# Reading a minibinder's interface with a MarR regulator

The target is a MarR family winged helix-turn-helix transcriptional regulator from Liquorilactobacillus, possibly a single domain of the full protein. Its site is mostly helical and mixes aromatic and aliphatic side chains with polar and charged ones.

Target sequence: MSVYTTNRYFHQLYAWILQADGLTYLQYMVLLNVERQPNCSLADICQTLGLDNNTLTPVTQKLLQKEWLIKERSTADRRRWILKLTPMAVERFGKLRGQVEKLQTRLIGNSTSEFEHILRQSHALNQRLEEVLQQGELDGKSEN

Starting design, an 83-residue minibinder with four helices: SEEEKKKILFRAFLAYFIGYVKVRANVKDPKLKLELLKKLAKEFISIAEKLDPDLAEKFKKVAEKDVDLAFPYLTYQMFKMNS

Modelled complex:
């Protein structure tokens, strides 16, 4: 199975889980950021995720409309708007994260021996690749 | 080639994915868990710096803030790579 076929299956599986709550993967990432980074603003999320405002503003607006997020003024800086999960979102997102974690475990822990064999070979290749790359960088002239 | 770099990068991602999931599933001590997750991220960065330096730098910044945000971030980047 080609690597980009495997990646497409990963994407479809995540999309299937997120569909139950009407979320895209990017919306999921925003919610996760808000959950894990208290008192973050949209600008903070953009900086953390390396994405621009044009990408994240529509995503955030949709989450506000769906009542996954609320906006509040920061008590530390009243010129800032911070994002928080609503009470509904705290409960539903907790269940969603649990479903995502179950999928991840199923893919790795309950995978067929063939899938695990492919991944072990890929890991071994990565280790050898790293060794070759480091040897090319760690010649005697680099000791200083 | 560019196509070969993508294949190697995705394989490095799979190794990272496996390690991340296993650590979170099996390591109970929060301090050890965090240490191991950071180590896995550094291993991926070491490989990615030679293949896609821009992605490696962006991933590194996310991982320095929160390794548990870095994992889904990288998953998203892998989805985009093949779209």
């Amino acid at each position: 199975m080609s690597v980009y076929t495997t990646n497409r299956y990963f994407h479809q599986l995540y999309a299937w889980i997120l569909q139950a709550d009407g979320l895209t993967y990017l919306q999921y990432m925003v919610l996760l950021n808000v959950e894990r980074q208290p008192n973050c603003s949209l600008a903070d999320i953009c900086q953390t995720l390396g994405l621009d405002n044009n990408t994240l503003t529509p995503v955030t607006q949709k989450l506000l409309q769906k009542e996954w997020l609320i906006k509040e003024r920061s008590t530390a800086d009243r010129r800032r708007w911070i994002l928080k999960l609503t009470p509904m979102a705290v409960e539903r997102f907790g269940k969603l994260r649990g479903q995502v974690e179950k999928l991840q475990t199923r893919l790795i822990g309950n995978s067929t021996s063939e899938f695990e064999h492919i991944l072990r070979q890929s890991h071994a290749l990565n280790q050898r690749l790293e060794e070759v790359l480091q040897q090319g960088e760690l010649d005697g002239k680099s000791e200083n | 080639s560019e196509e070969e770099k993508k294949k190697i990068l995705f394989r490095a991602f799979l190794a990272y994915f496996i390690g991340y999931v296993k650590v979170r599933a099996n390591v109970k001590d929060p301090k050890l868990k965090l240490e191991l997750l950071k180590k896995l991220a550094k291993e991926f960065i070491s490989i990615a710096e030679k293949l896609d330096p821009d992605l490696a730098e962006k991933f590194k910044k996310v991982a320095e803030k929160d390794v548990d945000l870095a994992f889904p971030y990288l998953t998203y980047q892998m989805f985009k790579m093949n779209s």

Every structure here is computed, and every effect on binding is judged from those models rather than measured. Each mutant carries a swap in the binder and is compared with the running best, which at first is the starting design.

## 1. F10Y

Binder Phe10, in helix 1, rests against target Val3, Thr6 and Asn7. How would F10Y change the predicted interaction?

Result: It likely wouldn't change it. Tyrosine keeps those neighbours and adds a hydrogen bond to target Asn7. The extra hydroxyl fits, but brings no clear gain in this design, so the swap is not kept.

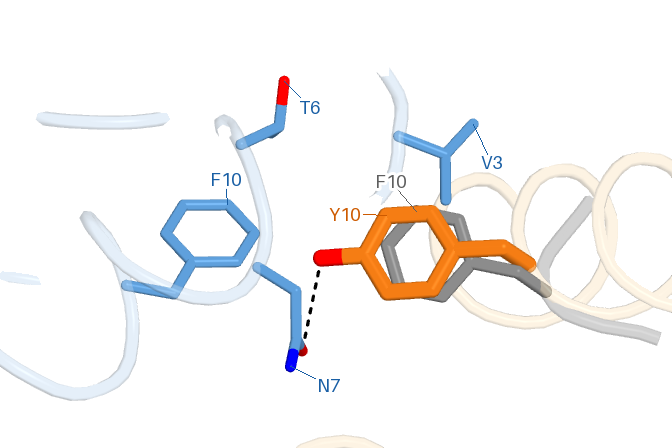
F10Y beside target Val3, Thr6, Asn7 and Phe10, with the old side chain gray, the new one orange and target residues blue. Only one of the repeated predictions is pictured each time, with dashes for its possible hydrogen bonds; a bond that most other predictions lack is treated as absent in the text.

## 2. K22D

Binder Lys22, in helix 1, lies against target Ile108. With K22D, does the modelled binder become less sticky?

Result: Yes, it is predicted to be less sticky. Aspartate touches target Phe115 instead, and binder Phe17 picks up target Leu107. A short, negative side chain is probably a poor substitute for lysine's long hydrocarbon stem beside this greasy patch. Lysine stays.

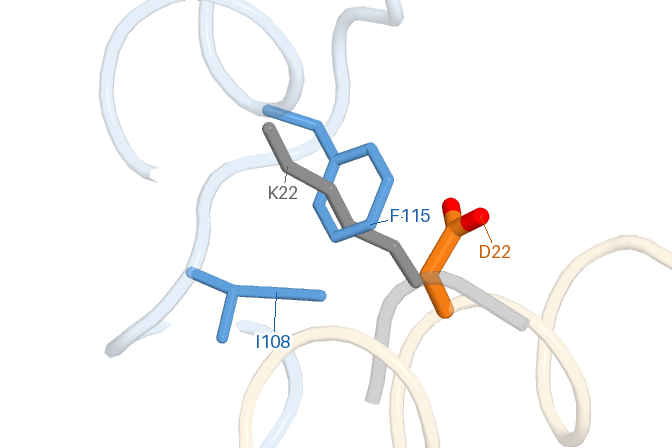
K22D with target Ile108 and Phe115.

## 3. K65Y

Binder Lys65, in helix 3, touches target Thr48 and hydrogen-bonds to it. Up, down or flat: predicted binding after K65Y?

Result: Flat. Tyrosine gives up the hydrogen bond but lies against target Gln37 as well as Thr48. The broader contact may offset the lost bond, and the running best is unchanged.

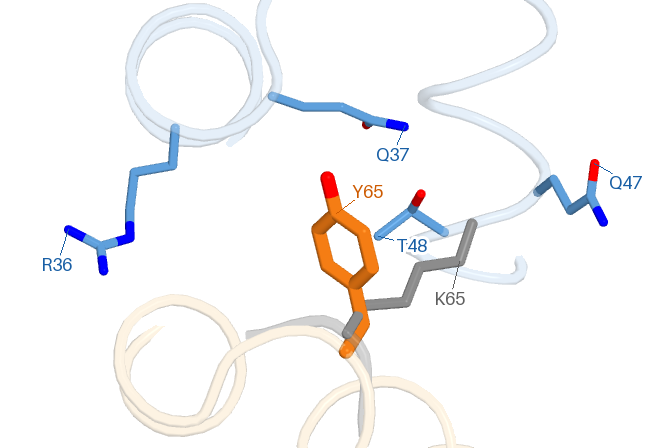
K65Y with target Arg36, Gln37, Gln47 and Thr48.

## 4. L69A

Binder Leu69, in helix 4, nestles among target Leu32, Asn33, Arg36 and Gln37. Does L69A impair binding in the model?

Result: Yes, predicted binding is severely impaired. The model no longer settles on a reliable placement for the binder, so there are no new contacts to read. Alanine's methyl group presumably leaves too much of this hollow empty. Leucine stays.

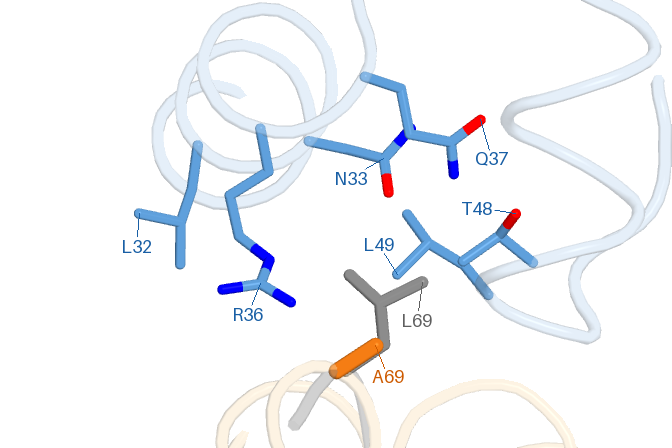
L69A with target Leu32, Asn33, Arg36, Gln37, Thr48 and Leu49.

## 5. L69M

Take the same binder leucine, amid target Leu32, Asn33, Arg36 and Gln37. Is predicted binding improved by L69M?

Result: It appears not; little changes. Methionine trades target Gln37 for Leu49 and keeps the other neighbours, while nearby contacts shuffle. Set beside alanine, this suggests that the position needs hydrophobic bulk more than one exact shape. The swap is not kept.

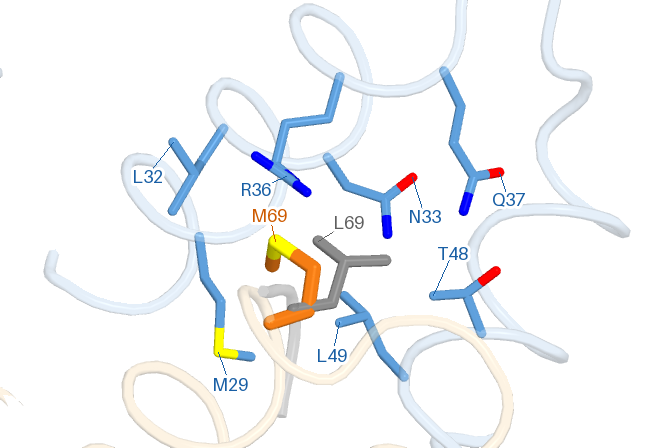
L69M with target Met29, Leu32, Asn33, Arg36, Gln37, Thr48 and Leu49.

## 6. M78H

Binder Met78, in helix 4, meets target Asn7 through a backbone hydrogen bond. If M78H went in, would the modelled complex be more or less stable?

Result: Much less stable, by prediction. Yet histidine both touches and hydrogen-bonds to target Asn7, and binder Pro72 gains target Met29. These contacts don't explain the drop; perhaps a polar ring sits badly where a nonpolar chain was. Methionine stays.

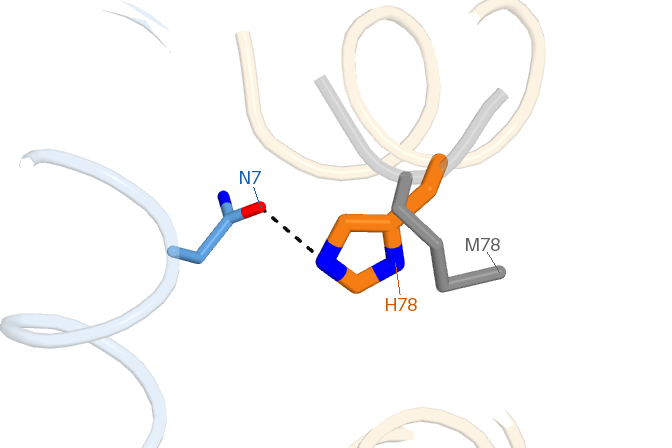
M78H with target Asn7.

## 7. N82F

Binder Asn82, at the end of helix 4, touches target Tyr4 and Asn7. How would N82F change the predicted interaction?

Result: It would be expected to strengthen it. Phenylalanine keeps both neighbours and also reaches target Val3. A broad nonpolar ring probably covers the valine and tyrosine better than a small amide can. This mutant becomes the running best.

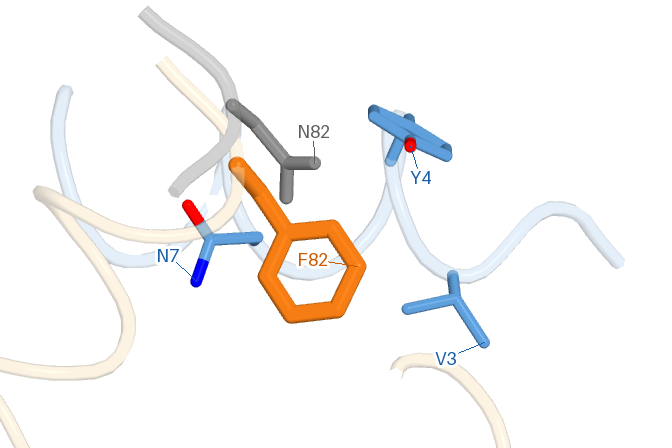
N82F with target Val3, Tyr4 and Asn7.

## 8. E3D

In the running best, binder Glu3, early in helix 1, touches target Tyr4 and hydrogen-bonds to it. Does E3D make the modelled binder less sticky?

Result: No, it is predicted to be equally sticky. Aspartate preserves both interactions, and elsewhere binder Leu51 meets target Leu133. The shorter acid apparently reaches the tyrosine well enough. The swap is not kept.

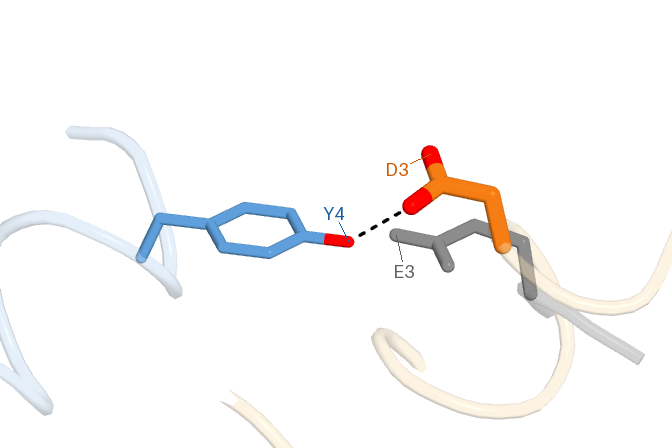
E3D with target Tyr4.

## 9. M78I

Return to binder Met78 in helix 4, whose backbone hydrogen-bonds to target Asn7. Up, down or flat: predicted binding after M78I?

Result: Flat. Isoleucine only grazes target Asn7, yet does far better than histidine did. A nonpolar side chain therefore seems to matter more here than direct contact with the asparagine. The running best keeps methionine.

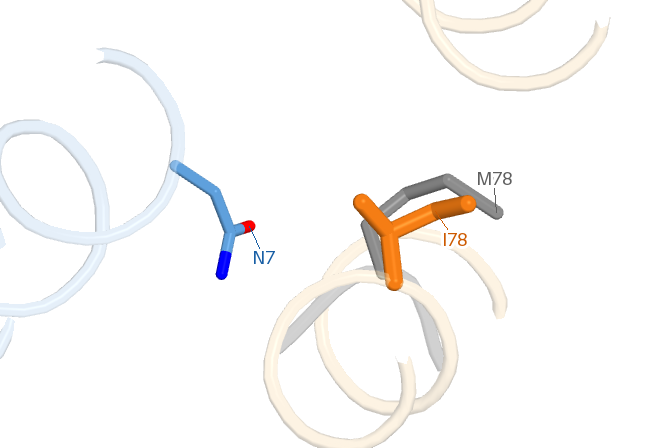
M78I with target Asn7.

## 10. P72D

Binder Pro72, in helix 4, leans on target Leu32, and its backbone hydrogen-bonds to target Tyr25. Does P72D impair binding in the model?

Result: Yes, predicted binding is impaired. Aspartate touches target Met29 and Leu32 and forms a salt bridge with target Arg97, but the bond to Tyr25 goes. Binder Lys50 and Phe71 also lose target Leu133 and Gln104, respectively. Placing a charge against nonpolar side chains may cost more than the salt bridge repays. Proline stays.

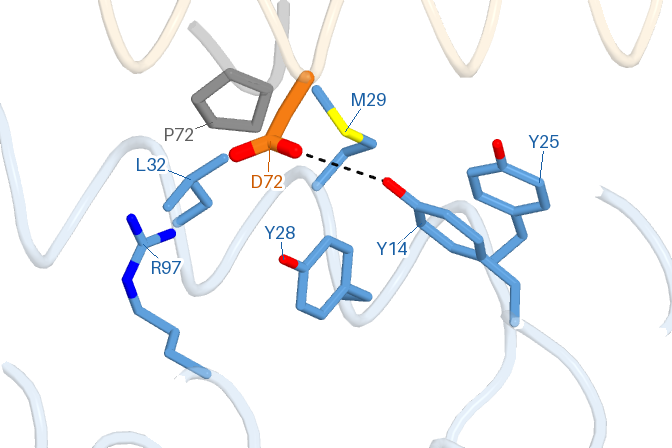
P72D with target Tyr14, Tyr25, Tyr28, Met29, Leu32 and Arg97.

## 11. Y76F

Binder Tyr76, in helix 4, sits against target Tyr25, Leu26, Met29 and Leu51. Is predicted binding improved by Y76F?

Result: It appears not; it holds level. Phenylalanine loses target Leu51 and keeps the rest, which suggests that the ring does the work and the hydroxyl is dispensable. The swap is not kept.

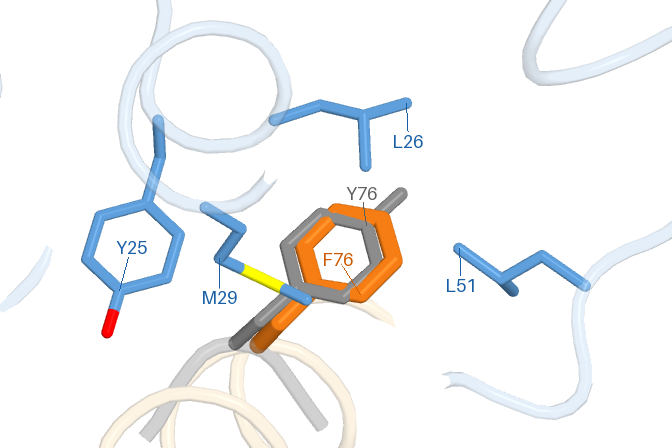
Y76F with target Tyr25, Leu26, Met29 and Leu51.

## 12. F10H

Binder Phe10 in helix 1 still rests against target Val3, Thr6 and Asn7. With F10H, would the modelled complex be more or less stable?

Result: About equally stable, by prediction. Histidine keeps target Val3 and Thr6 but lets go of Asn7. Elsewhere, binder Val62 gains target Leu49 and binder Lys65 loses its hydrogen bond to target Thr48. A smaller, more polar ring seems tolerated here, but it is not kept.

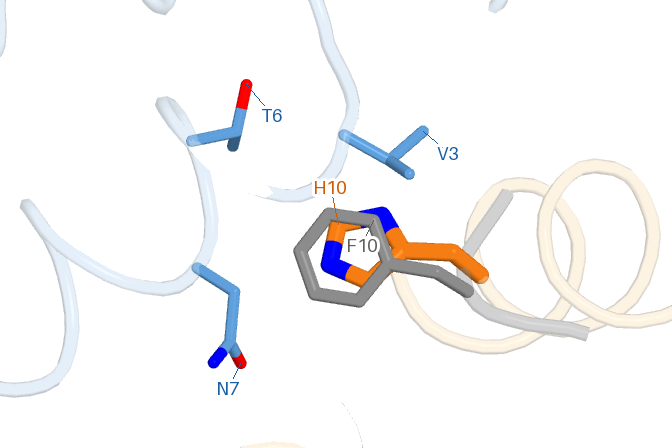
F10H with target Val3, Thr6 and Asn7.

## 13. F10Y

The running best now carries N82F, and its Phe10 touches target Val3, Thr6 and Asn7. How would F10Y change the predicted interaction in this setting?

Result: It would be expected to strengthen it. Tyrosine keeps those neighbours and hydrogen-bonds to both the side chain and the backbone of target Asn7, though binder Phe71 loses target Gln104. The same swap was neutral in the starting design. Binder Phe82 shares this patch and may help position the hydroxyl, so a swap's value can depend on its neighbours. F10Y/N82F becomes the running best.

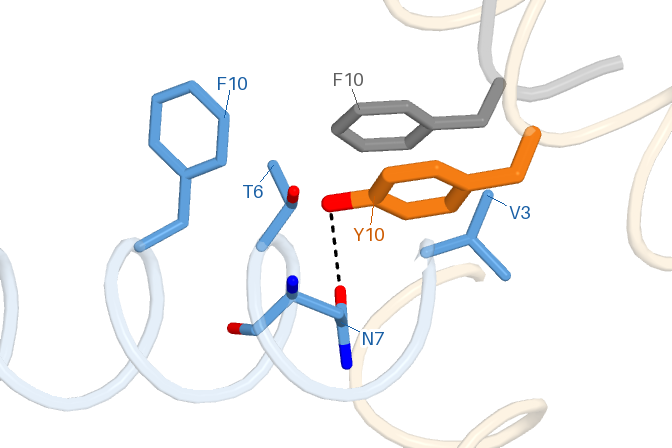
F10Y with target Val3, Thr6, Asn7 and Phe10.

## 14. F79L

Binder Phe79, in helix 4, is surrounded by target Phe10, His11, Tyr14 and Tyr25. Does F79L make the modelled binder less sticky?

Result: No, it is predicted to be just as sticky. Leucine keeps target Phe10 and His11, loses the tyrosines, and makes backbone hydrogen bonds to target Asn7 and His11. Among other shifts, binder Thr75 picks up target Tyr14, while binder Met78 loses its bond to Asn7. A smaller hydrophobic side chain seems sufficient when its neighbours adjust. The swap is not kept.

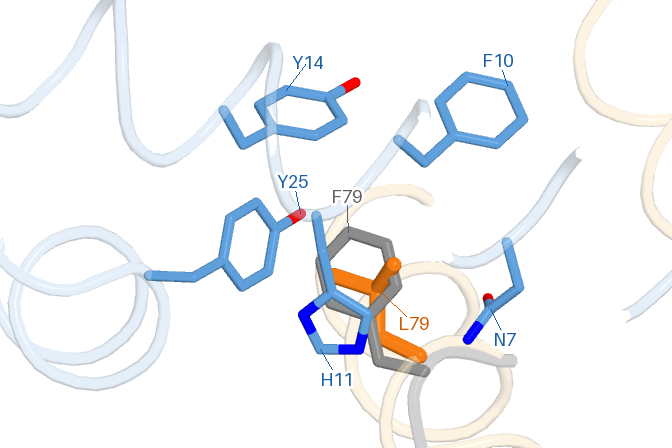
F79L with target Asn7, Phe10, His11, Tyr14 and Tyr25.

## 15. K6R

Binder Lys6, in helix 1, just brushes target Tyr4. Up, down or flat: predicted binding after K6R?

Result: Flat. Arginine finds no lasting contact with the target. The charge is preserved, and there was probably little to lose at this fringe position. Lysine stays.

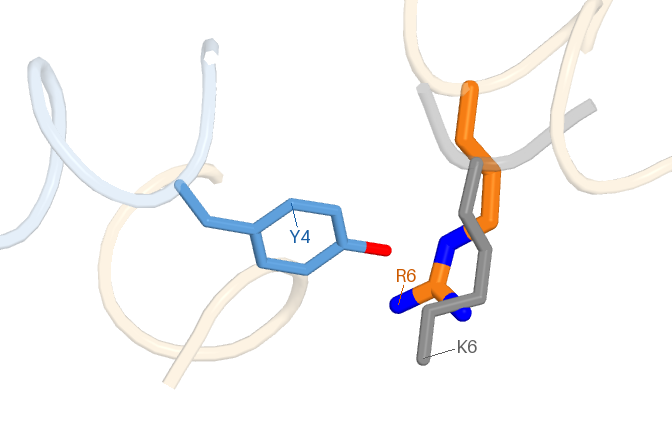
K6R with target Tyr4.

## 16. K7E

Binder Lys7, in helix 1, has only glancing contact with target Val3. Does K7E impair binding in the model?

Result: No; predicted binding is left intact. Glutamate likewise only skims target Val3. Even reversing the charge makes little difference, presumably because neither side chain has a charged partner on the target. The swap is not kept.

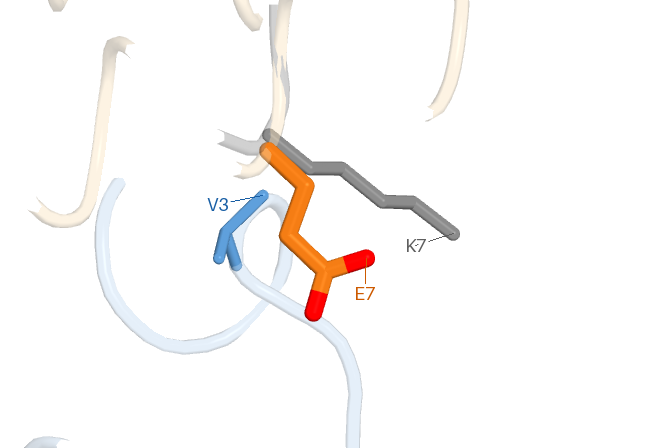
K7E with target Val3, the old binder laid onto the new pose.

## 17. F79S

Consider binder Phe79 again, in helix 4 among target Phe10, His11, Tyr14 and Tyr25. Is predicted binding improved by F79S?

Result: It appears not; predicted binding worsens. Serine retains only target His11. Binder Leu14 loses target Phe10, binder Ile18 loses target Ile118, and binder Met78 loses its bond to target Asn7. Unlike leucine, serine is probably too small and polar to fill this aromatic pocket. Phenylalanine stays.

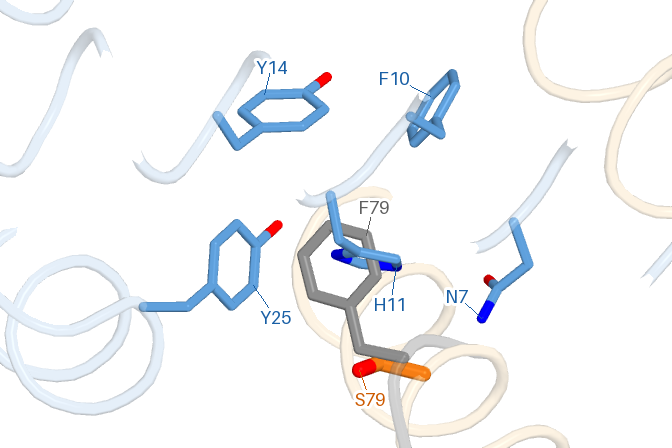
F79S with target Asn7, Phe10, His11, Tyr14 and Tyr25.

## 18. K22R

In the running best, binder Lys22 in helix 1 lies against target Ile108 and Phe115. With K22R, would the modelled complex be more or less stable?

Result: About equally stable, by prediction. Arginine keeps target Ile108 and exchanges Phe115 for Ile118. Compared with aspartate, it suggests that a long, positive side chain suits this spot, though these mutants cannot separate length from charge. The swap is not kept.

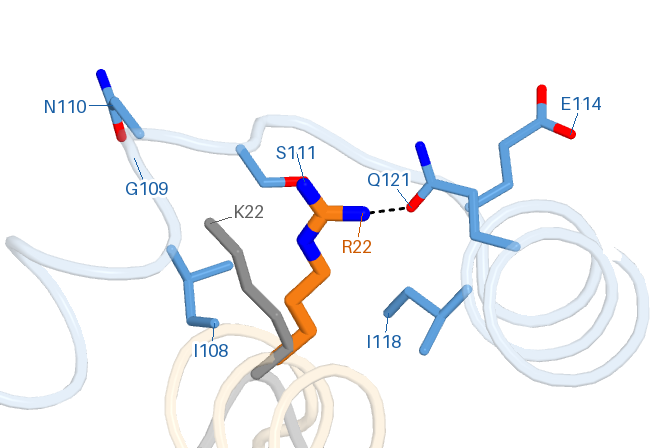
K22R with target Ile108, Gly109, Asn110, Ser111, Glu114, Ile118 and Gln121.

## 19. T75I

Binder Thr75, in helix 4, touches target Tyr25. How would T75I change the predicted interaction?

Result: It would be expected to strengthen it. Isoleucine touches the same tyrosine, while binder Phe71 regains target Gln104 and binder Ile18 loses target Ile118. The contacts alone don't explain the gain. Plausibly, replacing a hydroxyl with hydrocarbon gives a better match to the aromatic ring. This mutant becomes the running best.

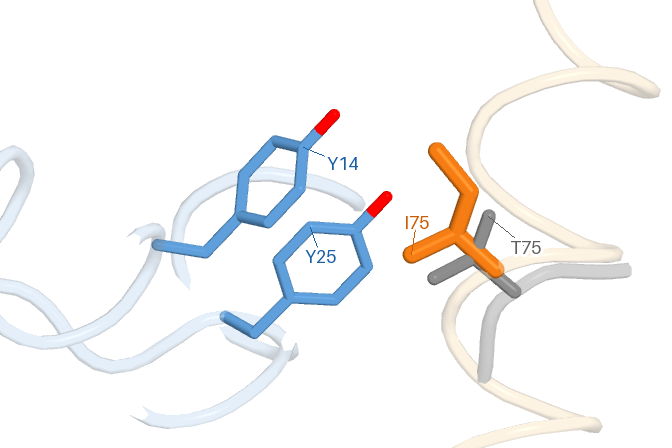
T75I with target Tyr14 and Tyr25.

## What this target wants from a binder

The best design overall is F10Y/T75I/N82F. It is predicted to bind far better than the starting design, and its interface is modelled with confidence.

Final sequence: SEEEKKKILYRAFLAYFIGYVKVRANVKDPKLKLELLKKLAKEFISIAEKLDPDLAEKFKKVAEKDVDLAFPYLIYQMFKMFS

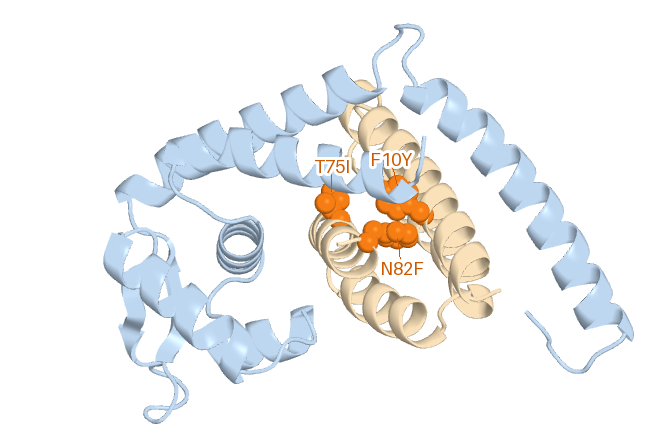
The final complex, with the target pale blue, the binder pale orange and the side chains that differ from the start as orange spheres.

The predictions favor a largely nonpolar helix 4 as the binder's anchor. Position 69 takes leucine or methionine beside target Leu32, and position 79 takes phenylalanine or leucine against target Phe10 and His11. Around target Tyr25, the models favor proline at binder position 72, isoleucine at 75 and an aromatic ring at 76. Binder position 78 does best with a nonpolar chain.

At target Val3, Tyr4 and Asn7, they favor binder Phe82 together with binder Tyr10, which hydrogen-bonds to the asparagine. Beside target Ile108, binder position 22 suits lysine or arginine. Binder Phe17, Ile18 and Val21 also cover that isoleucine, and binder Asp66 and Asp68 form salt bridges with target Arg36, but their importance is untested. Binder positions 3, 6, 7 and 65 tolerate the swaps tried.

The predictions argue against shrinking the binder's anchors to alanine at 69 or serine at 79, and against aspartate at 22 or 72 and histidine at 78. In these models, a new hydrogen bond or salt bridge helps only in the right surroundings, so the safer course is to keep the hydrophobic hollows filled and add polar contacts around them.